Q: The target comes from a Hahella protein annotated as "polyketide synthase modules and related protein". Its sequence is: MKLEKEYIVSFILDRASELTKTSREQLIGDTALASIGVDSLYAVLICGRLEDHFGIEIEPILMFEHRTANEVADALLKMAQPV

The starting binder is a nanobody, numbered sequentially along its chain: QVQLVESGGGSVQAGGSLRLSCAASGSTLSPDSMGWYRQAPGKQRELVAAINIDGVINYADFVKGRFTISRDNAKNTVYLQMNSLKPEDTAVYYCKANVQDARNPWTSYKYWGQGTQVTVSS

This is the structural model for those sequences.
Amino acid sequence: MKLEKEYIVSFILDRASELTKTSREQLIGDTALASIGVDSLYAVLICGRLEDHFGIEIEPILMFEHRTANEVADALLKMAQPV
Amino acid sequence: QVQLVESGGGSVQAGGSLRLSCAASGSTLSPDSMGWYRQAPGKQRELVAAINIDGVINYADFVKGRFTISRDNAKNTVYLQMNSLKPEDTAVYYCKANVQDARNPWTSYKYWGQGTQVTVSS
Repeated sequence: MKLEKEYIVSFILDRASELTKTSREQLIGDTALASIGVDSLYAVLICGRLEDHFGIEIEPILMFEHRTANEVADALLKMAQPV
Repeated sequence: QVQLVESGGGSVQAGGSLRLSCAASGSTLSPDSMGWYRQAPGKQRELVAAINIDGVINYADFVKGRFTISRDNAKNTVYLQMNSLKPEDTAVYYCKANVQDARNPWTSYKYWGQGTQVTVSS
């Protein structure tokens, strides 16, 4: 399977749900992550999981520059230069 | 402690093929992502390809369909089939594996192989 935006978005939302204890079905790609309790610590943790799961290096500032999983996924795809 | 054992490197003529293998041993958990990086002299180490435990693949742009990554989860082994090799592919190729801690999924360990030389002659 090729690395696709929807997979990245789902992964981020799953991790955010786990950390914030928010029901996963309440989360969508445009949910403002800060509004559900993703603070700077949780953002760094999610960034680490993204690196480990996708085997890429991610600048942590990417999680702070973007408000939603959709925005993070778009930035990550541009940054990772997938084929 | 996880150890990565790489094999398959060597010298070939341009246009040739090589198949790299990397087996992860020493852990009861399958690594999450495994993949390959390369480093040519005077250059920074760069991603070549990665594949995770769910089979999601990421290739660097320079691969352009010439390389194929695969893994055998039962053997914790990742493979890189390299076709249509060019002199600019000459580098040391490193296997990398990311392994989550058994007790804490937010803690992980990164393991690197010792590297295997790939040399492509014109």

Where do the two meet?

A: The nanobody sits against a largely helical surface around target Asp52 and His53. Of its binding loops, CDR1 hydrogen-bonds to that pair, CDR2 reaches the target's N-terminus and Tyr7, and CDR3 covers Asp52 and a patch around Leu19 and Leu45. All structures and shifts in binding described here are computed, with no measurement to confirm them.

Q: What happens with Asp32→Tyr in CDR1 together with Trp106→Val in CDR3?

A: This candidate is far less likely to bind, by the model. Asp32 hydrogen-bonds to target His53, while Trp106 lies against target Arg15, Leu19, Leu45 and Arg49. Valine probably cannot cover so broad a patch, but the candidate has no reliable placement, and neither change can be blamed alone.

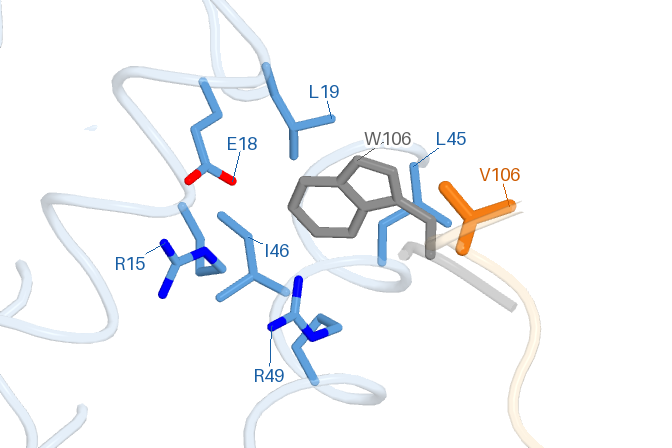
Trp106→Val is overlaid on the earlier pose near target Arg15, Leu19, Leu45 and Arg49, with the old side chain gray, the new one orange and target residues blue. Throughout, dashed lines are the polar contacts of just the one model drawn; some don't hold up in repeat predictions, and the text doesn't count them.

Q: What about Ser108→Ile in CDR3?

A: Predicted affinity falls sharply. Serine hydrogen-bonds to target Asp52, and the model cannot place the isoleucine version with confidence. A branched hydrocarbon presumably makes a poor replacement for a hydroxyl beside a carboxylate.

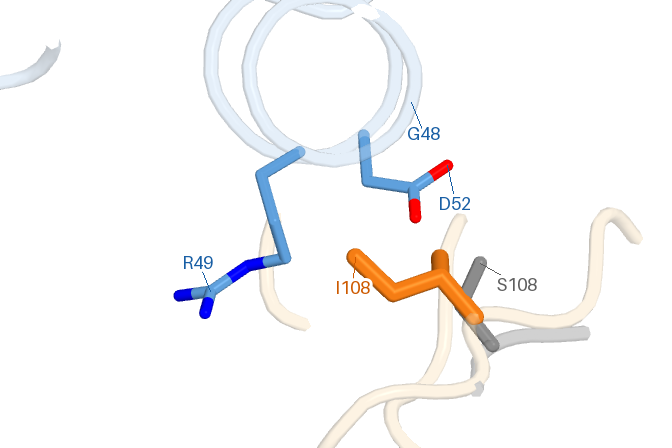
Ser108→Ile is overlaid on the earlier pose beside target Gly48, Arg49 and Asp52.

Q: And Val56→Met in CDR2?

A: Predicted binding is about the same, so valine stays. Both side chains rest against target Met1, Leu3, Tyr7 and Phe54. Methionine also reaches target Lys2, and binder Arg45 gains a salt bridge to target Glu57, without evident benefit.

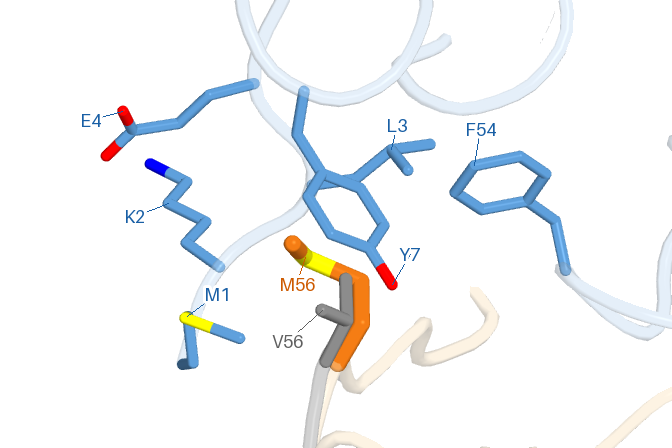
Val56→Met is shown among target Met1, Lys2, Leu3, Tyr7 and Phe54.

Q: How do Ile57→Thr in CDR2 and Gln100→Leu in CDR3 fare together?

A: The pair is predicted to improve binding, and this candidate becomes the working design. Thr57 keeps the backbone pairing with target Met1 and adds hydrogen bonds to the backbones of Met1 and Leu3. Where Gln100 only grazes target Arg49, leucine settles against Arg49 and Asp52, plausibly along their carbon stems. Either change could be responsible.

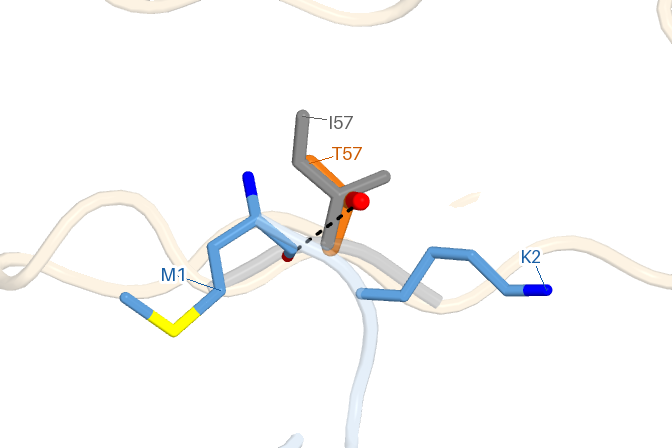
Ile57→Thr is shown beside target Met1 and Lys2.

Q: What does Pro105→Asp do in CDR3?

A: It is computed to be strongly unfavorable. Proline hardly meets target Arg49, so lost contact does not explain why no dependable complex emerges. Its ring may instead hold the loop in shape next to binder Trp106.

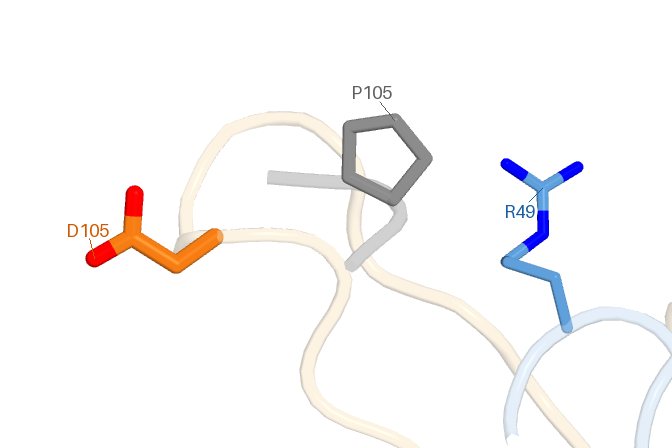
Pro105→Asp is overlaid on the earlier pose near target Arg49.

Q: What about Leu29→Phe in CDR1?

A: Predicted affinity is essentially unchanged, and leucine is retained. Neither residue makes lasting contact with the target, so the larger ring appears to have nothing to engage.

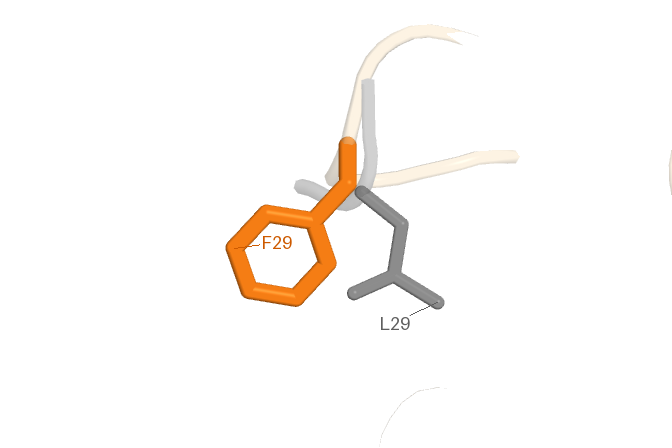
Leu29→Phe is shown with no target residue near enough to draw.

Q: And Pro105→Tyr?

A: This is predicted to impair binding. Tyrosine reaches target Ser40 and Leu41, whereas proline only skims Arg49, but binder Leu100 loses its contact with target Asp52. As with aspartate, giving up proline may disturb the loop.

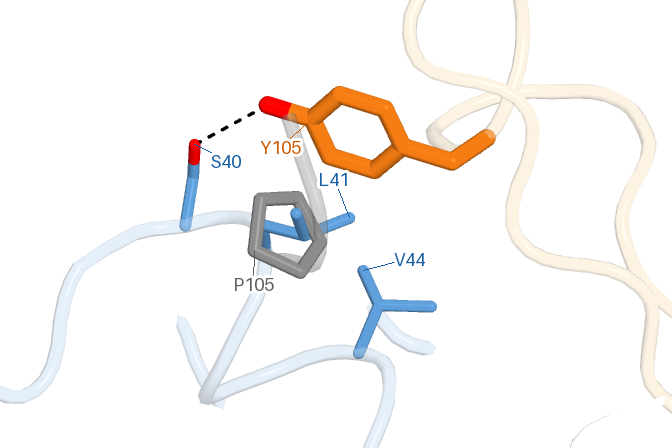
Pro105→Tyr is shown near target Ser40, Leu41 and Val44, with the old binder overlaid on the new pose.

Q: How does Asn52→Asp in the binder's CDR2 turn out?

A: By the model, the candidate is much less likely to bind. The asparagine rests on target His53 and hydrogen-bonds to its side chain and backbone, while the aspartate version finds no convincing pose. The two are similar in shape, which suggests that the amide's hydrogen-bond donor is needed or that a charge is unwelcome here.

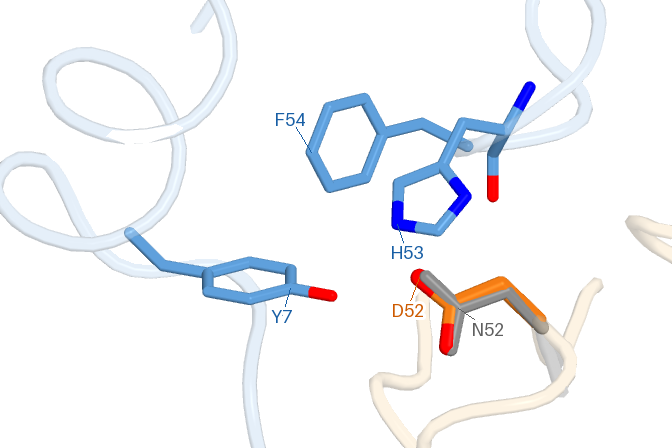
Binder Asn52→Asp is overlaid on the earlier pose by target Tyr7, His53 and Phe54.

Q: What about Asp54→Ser in the same loop?

A: Predicted affinity drops steeply. Aspartate hydrogen-bonds to target Tyr7, and the shorter, neutral serine may be unable to replace that bond. The candidate's placement is too uncertain to tell.

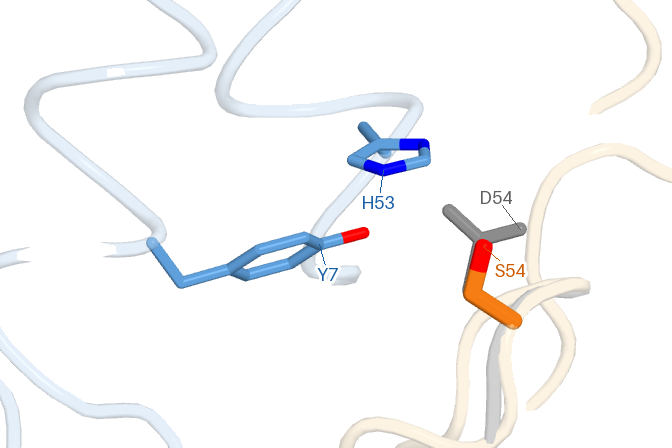
Asp54→Ser is overlaid on the earlier pose near target Tyr7 and His53.

Q: What comes of Asp32→Glu in CDR1?

A: Predicted affinity rises, and Glu32 joins the working design. Both residues lie against target Asp52 and His53 and hydrogen-bond to His53, so the contacts do not explain the gain. The extra methylene may allow a more comfortable geometry.

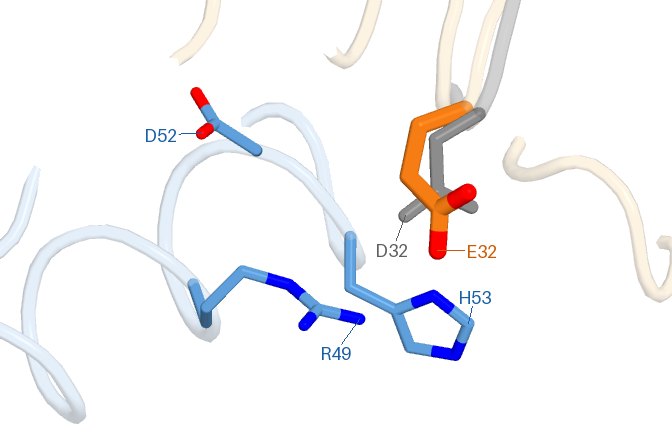
Asp32→Glu is shown with target Arg49, Asp52 and His53.

Q: And Glu32→Asn?

A: That is computed to be highly unfavorable, so glutamate stays. Asparagine keeps the hydrogen bond to target His53 but loses the packing against Asp52 and His53. Since the similarly sized aspartate manages that packing, the negative charge may matter as well as reach.

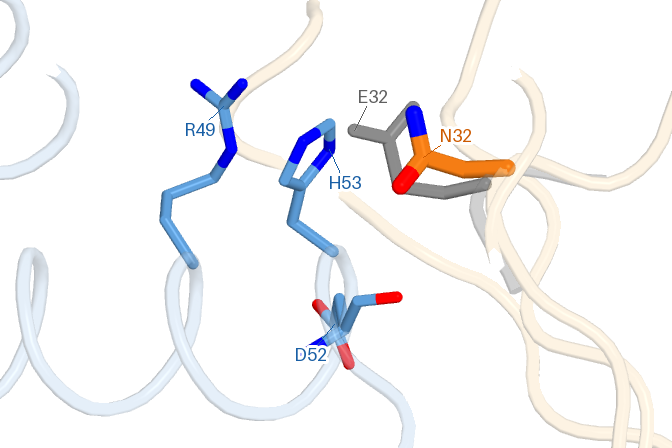
Glu32→Asn is shown beside target Arg49, Asp52 and His53.

Q: What does Asn58→Ile do in CDR2?

A: It is computed to be favorable and is carried into the working design. Asparagine hydrogen-bonds to the backbone of target Phe54 and touches Ile56. Isoleucine trades that bond for a seat among target Leu3, Phe54, Ile56 and Ala80, a nonpolar cluster that probably suits a hydrocarbon better than an amide. Binder Ser33 and Tyr37 also gain hydrogen bonds to the backbone of target Gly55, while binder Asn52 and Val56 lose packing against target His53 and Phe54, respectively.

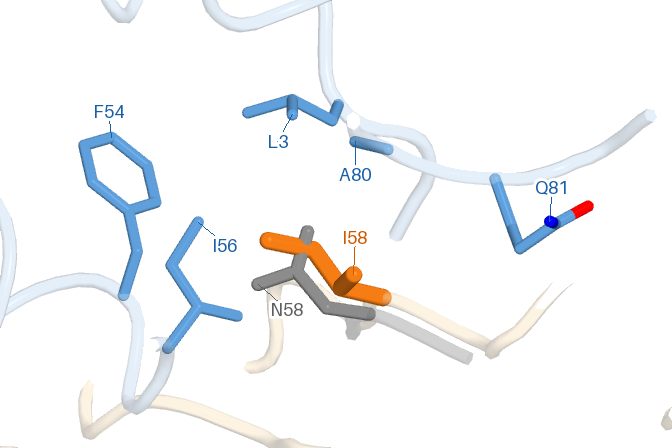
Asn58→Ile is shown among target Leu3, Phe54, Ile56 and Ala80.

Q: How about Ser108→Asp?

A: The change is predicted to impair binding severely. Aspartate still touches target Asp52, but the hydrogen bond is gone and two negative charges now sit close together, where they likely repel.

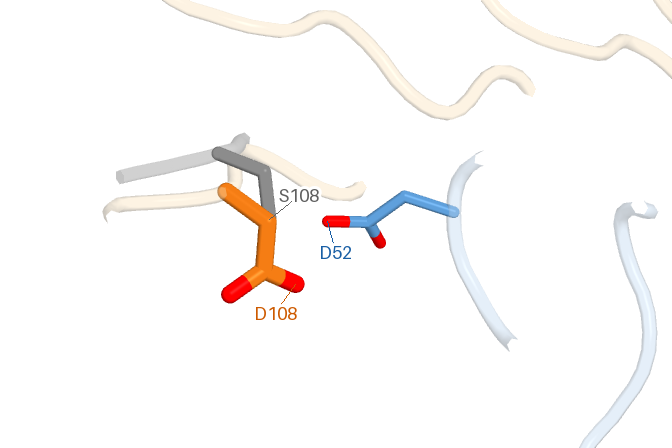
Ser108→Asp is shown next to target Asp52.

Q: What happens with Val56→Trp and Tyr59→Ser, both in CDR2?

A: The candidate is less likely to bind, by the model. Tryptophan adds target Lys2 and Glu4 to valine's contacts, and position 59 only brushes target Ala80 either way. Binder Asp61 gains contact with target Gln81, but binder Gly55 loses its backbone bond to target Met1, and Ile58 comes away from target Phe54. The bulky ring may displace the loop, though the two changes cannot be separated.

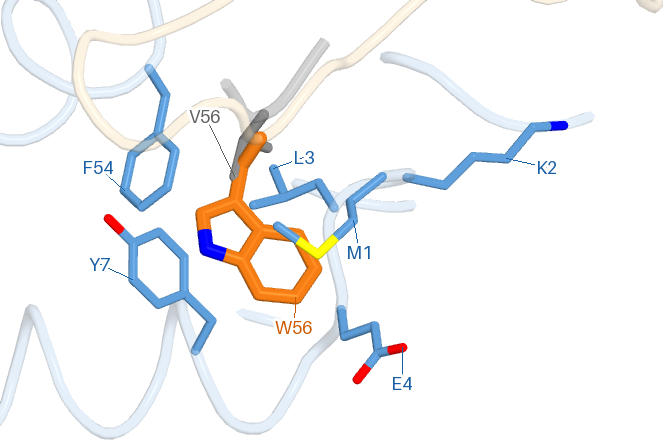
Val56→Trp is shown with target Met1, Lys2, Leu3, Glu4 and Tyr7.

Q: And Ser33→Arg in CDR1?

A: Predicted affinity falls a long way. Serine hydrogen-bonds to the backbones of target Asp52 and Gly55, whereas arginine lies across Asp52, Phe54 and Gly55 and bonds to the backbone of Val83. Binder Tyr37 also switches from target Gly55 to Val83, binder Ala50 leaves Gly55, and binder Asn52 loses its bond to target Tyr7 while regaining packing on His53. The long side chain seems to disrupt a close fit.

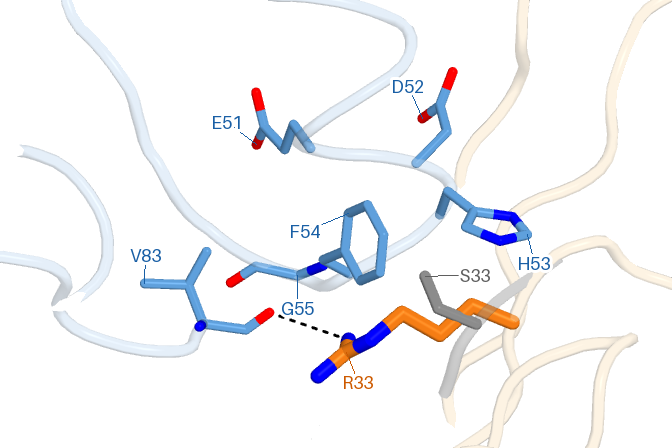
Ser33→Arg is shown near target Asp52, Phe54, Gly55 and Val83.

Q: What about Thr57→Ile, which restores the starting residue?

A: Computed binding holds about level, and threonine stays. Either residue pairs with target Met1 through its backbone, and with isoleucine, binder Val56 regains contact with target Phe54. This suggests that Leu100 supplies most of the earlier pair's gain, although the surrounding design now differs.

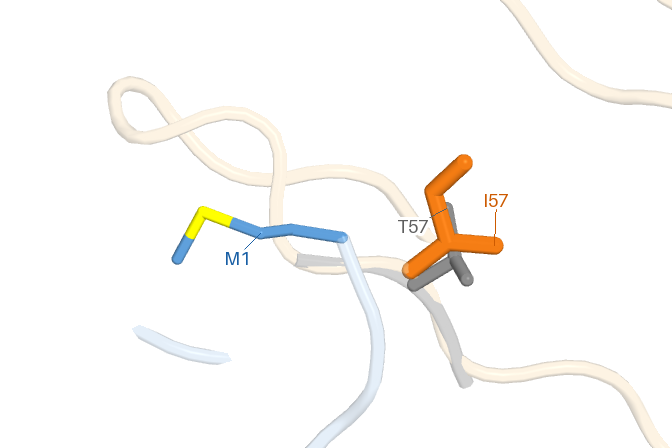
Thr57→Ile is shown beside target Met1.

Q: How do Ile58→Asp and Leu100→Phe fare together?

A: They make the candidate far less likely to bind, by the model. Ile58 occupies the cluster around target Phe54, and Leu100 leans on target Asp52. Burying a charge in that cluster is probably costly, but there is no trustworthy pose to inspect, and phenylalanine may contribute too.

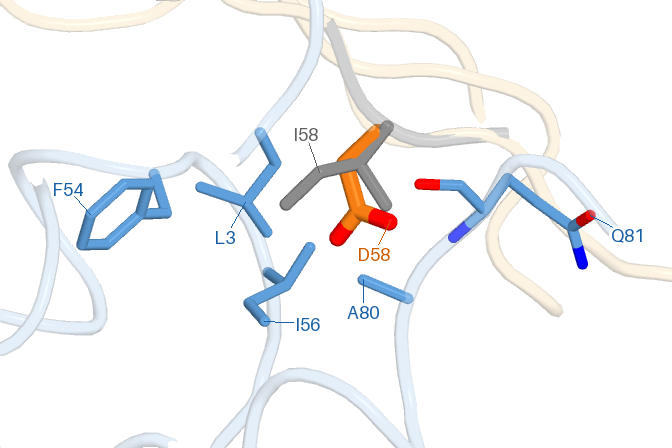
Ile58→Asp is overlaid on the earlier pose among target Leu3, Phe54, Ile56 and Ala80.

Q: What does Ser108→Lys do?

A: It is computed to be unfavorable. Lysine touches target Asp52 but forms neither serine's hydrogen bond nor a salt bridge. Taken with isoleucine and aspartate, this suggests that a small, well-placed hydroxyl matters more here than an opposite charge.

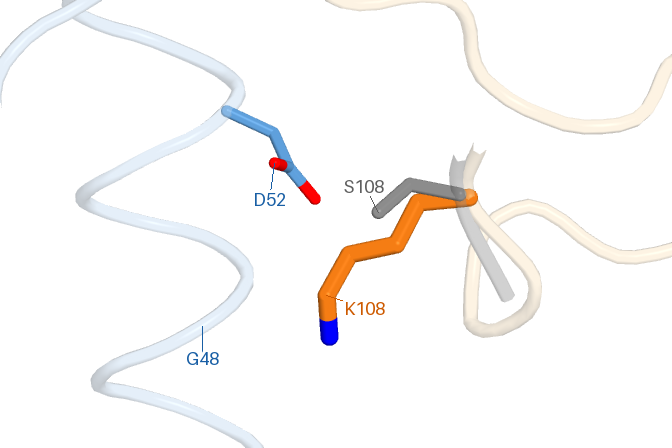
Ser108→Lys is shown with target Gly48 and Asp52.

Q: And Ser33→Glu?

A: A large fall in affinity is predicted. Serine bonds to the target backbone at Asp52 and Gly55, and with glutamate the model settles on no clear arrangement. Like arginine, it is probably too large for the space.

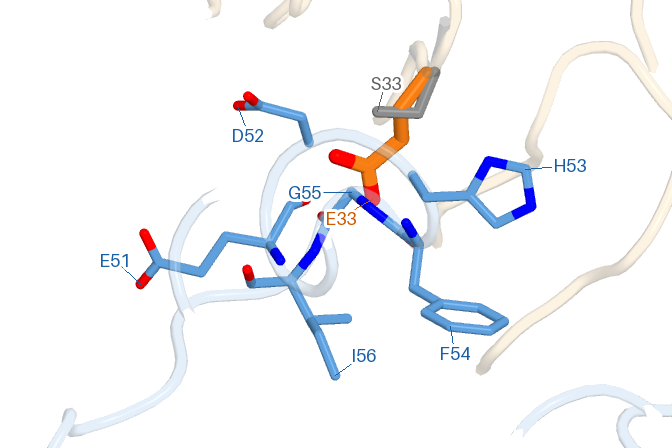
Ser33→Glu is overlaid on the earlier pose by target Asp52, His53, Phe54 and Gly55.

Q: Which design comes out best overall?

A: The working design with Asp32→Glu, Ile57→Thr, Asn58→Ile and Gln100→Leu, which by the model is far more likely to bind than the start. Its sequence is: QVQLVESGGGSVQAGGSLRLSCAASGSTLSPESMGWYRQAPGKQRELVAAINIDGVTIYADFVKGRFTISRDNAKNTVYLQMNSLKPEDTAVYYCKANVLDARNPWTSYKYWGQGTQVTVSS

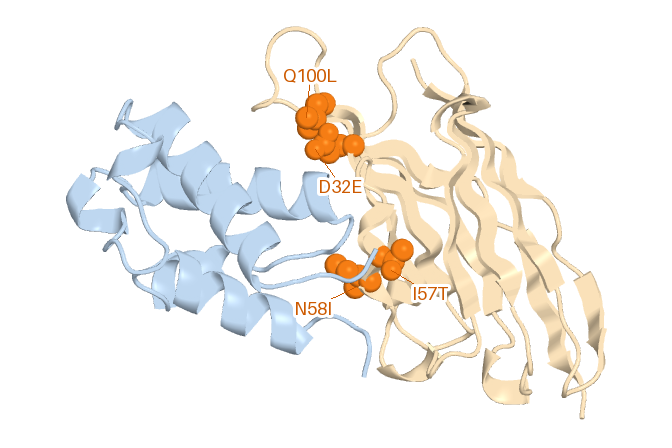
The whole final complex is shown with the target pale blue, the binder pale orange and the side chains that differ from the start as orange spheres.

Q: What does this target want from a binder?

A: The predictions favor a closely fitted polar center flanked by nonpolar packing. Along the target stretch from Asp52 to Gly55, they favor an acid at binder position 32, preferably glutamate, small hydroxyls at 33 and 108, and a neutral amide at 52. Nearby, binder Asp54 bonds to target Tyr7, while binder Lys110 and Arg45, neither of them varied, form salt bridges to target Asp52 and Glu57.

On the flanks, they favor isoleucine at 58 for the cluster around target Phe54, and probably leucine at 100 and tryptophan at 106, with proline kept at 105. Position 57 works mainly through its backbone and accepts threonine or isoleucine, while 56 accepts valine or methionine.

They argue against long or bulky side chains at 33 and 108, and against acids at 52, 105, 108 and probably 58. A larger residue that touches more of the target is not expected to help if it unseats its neighbors.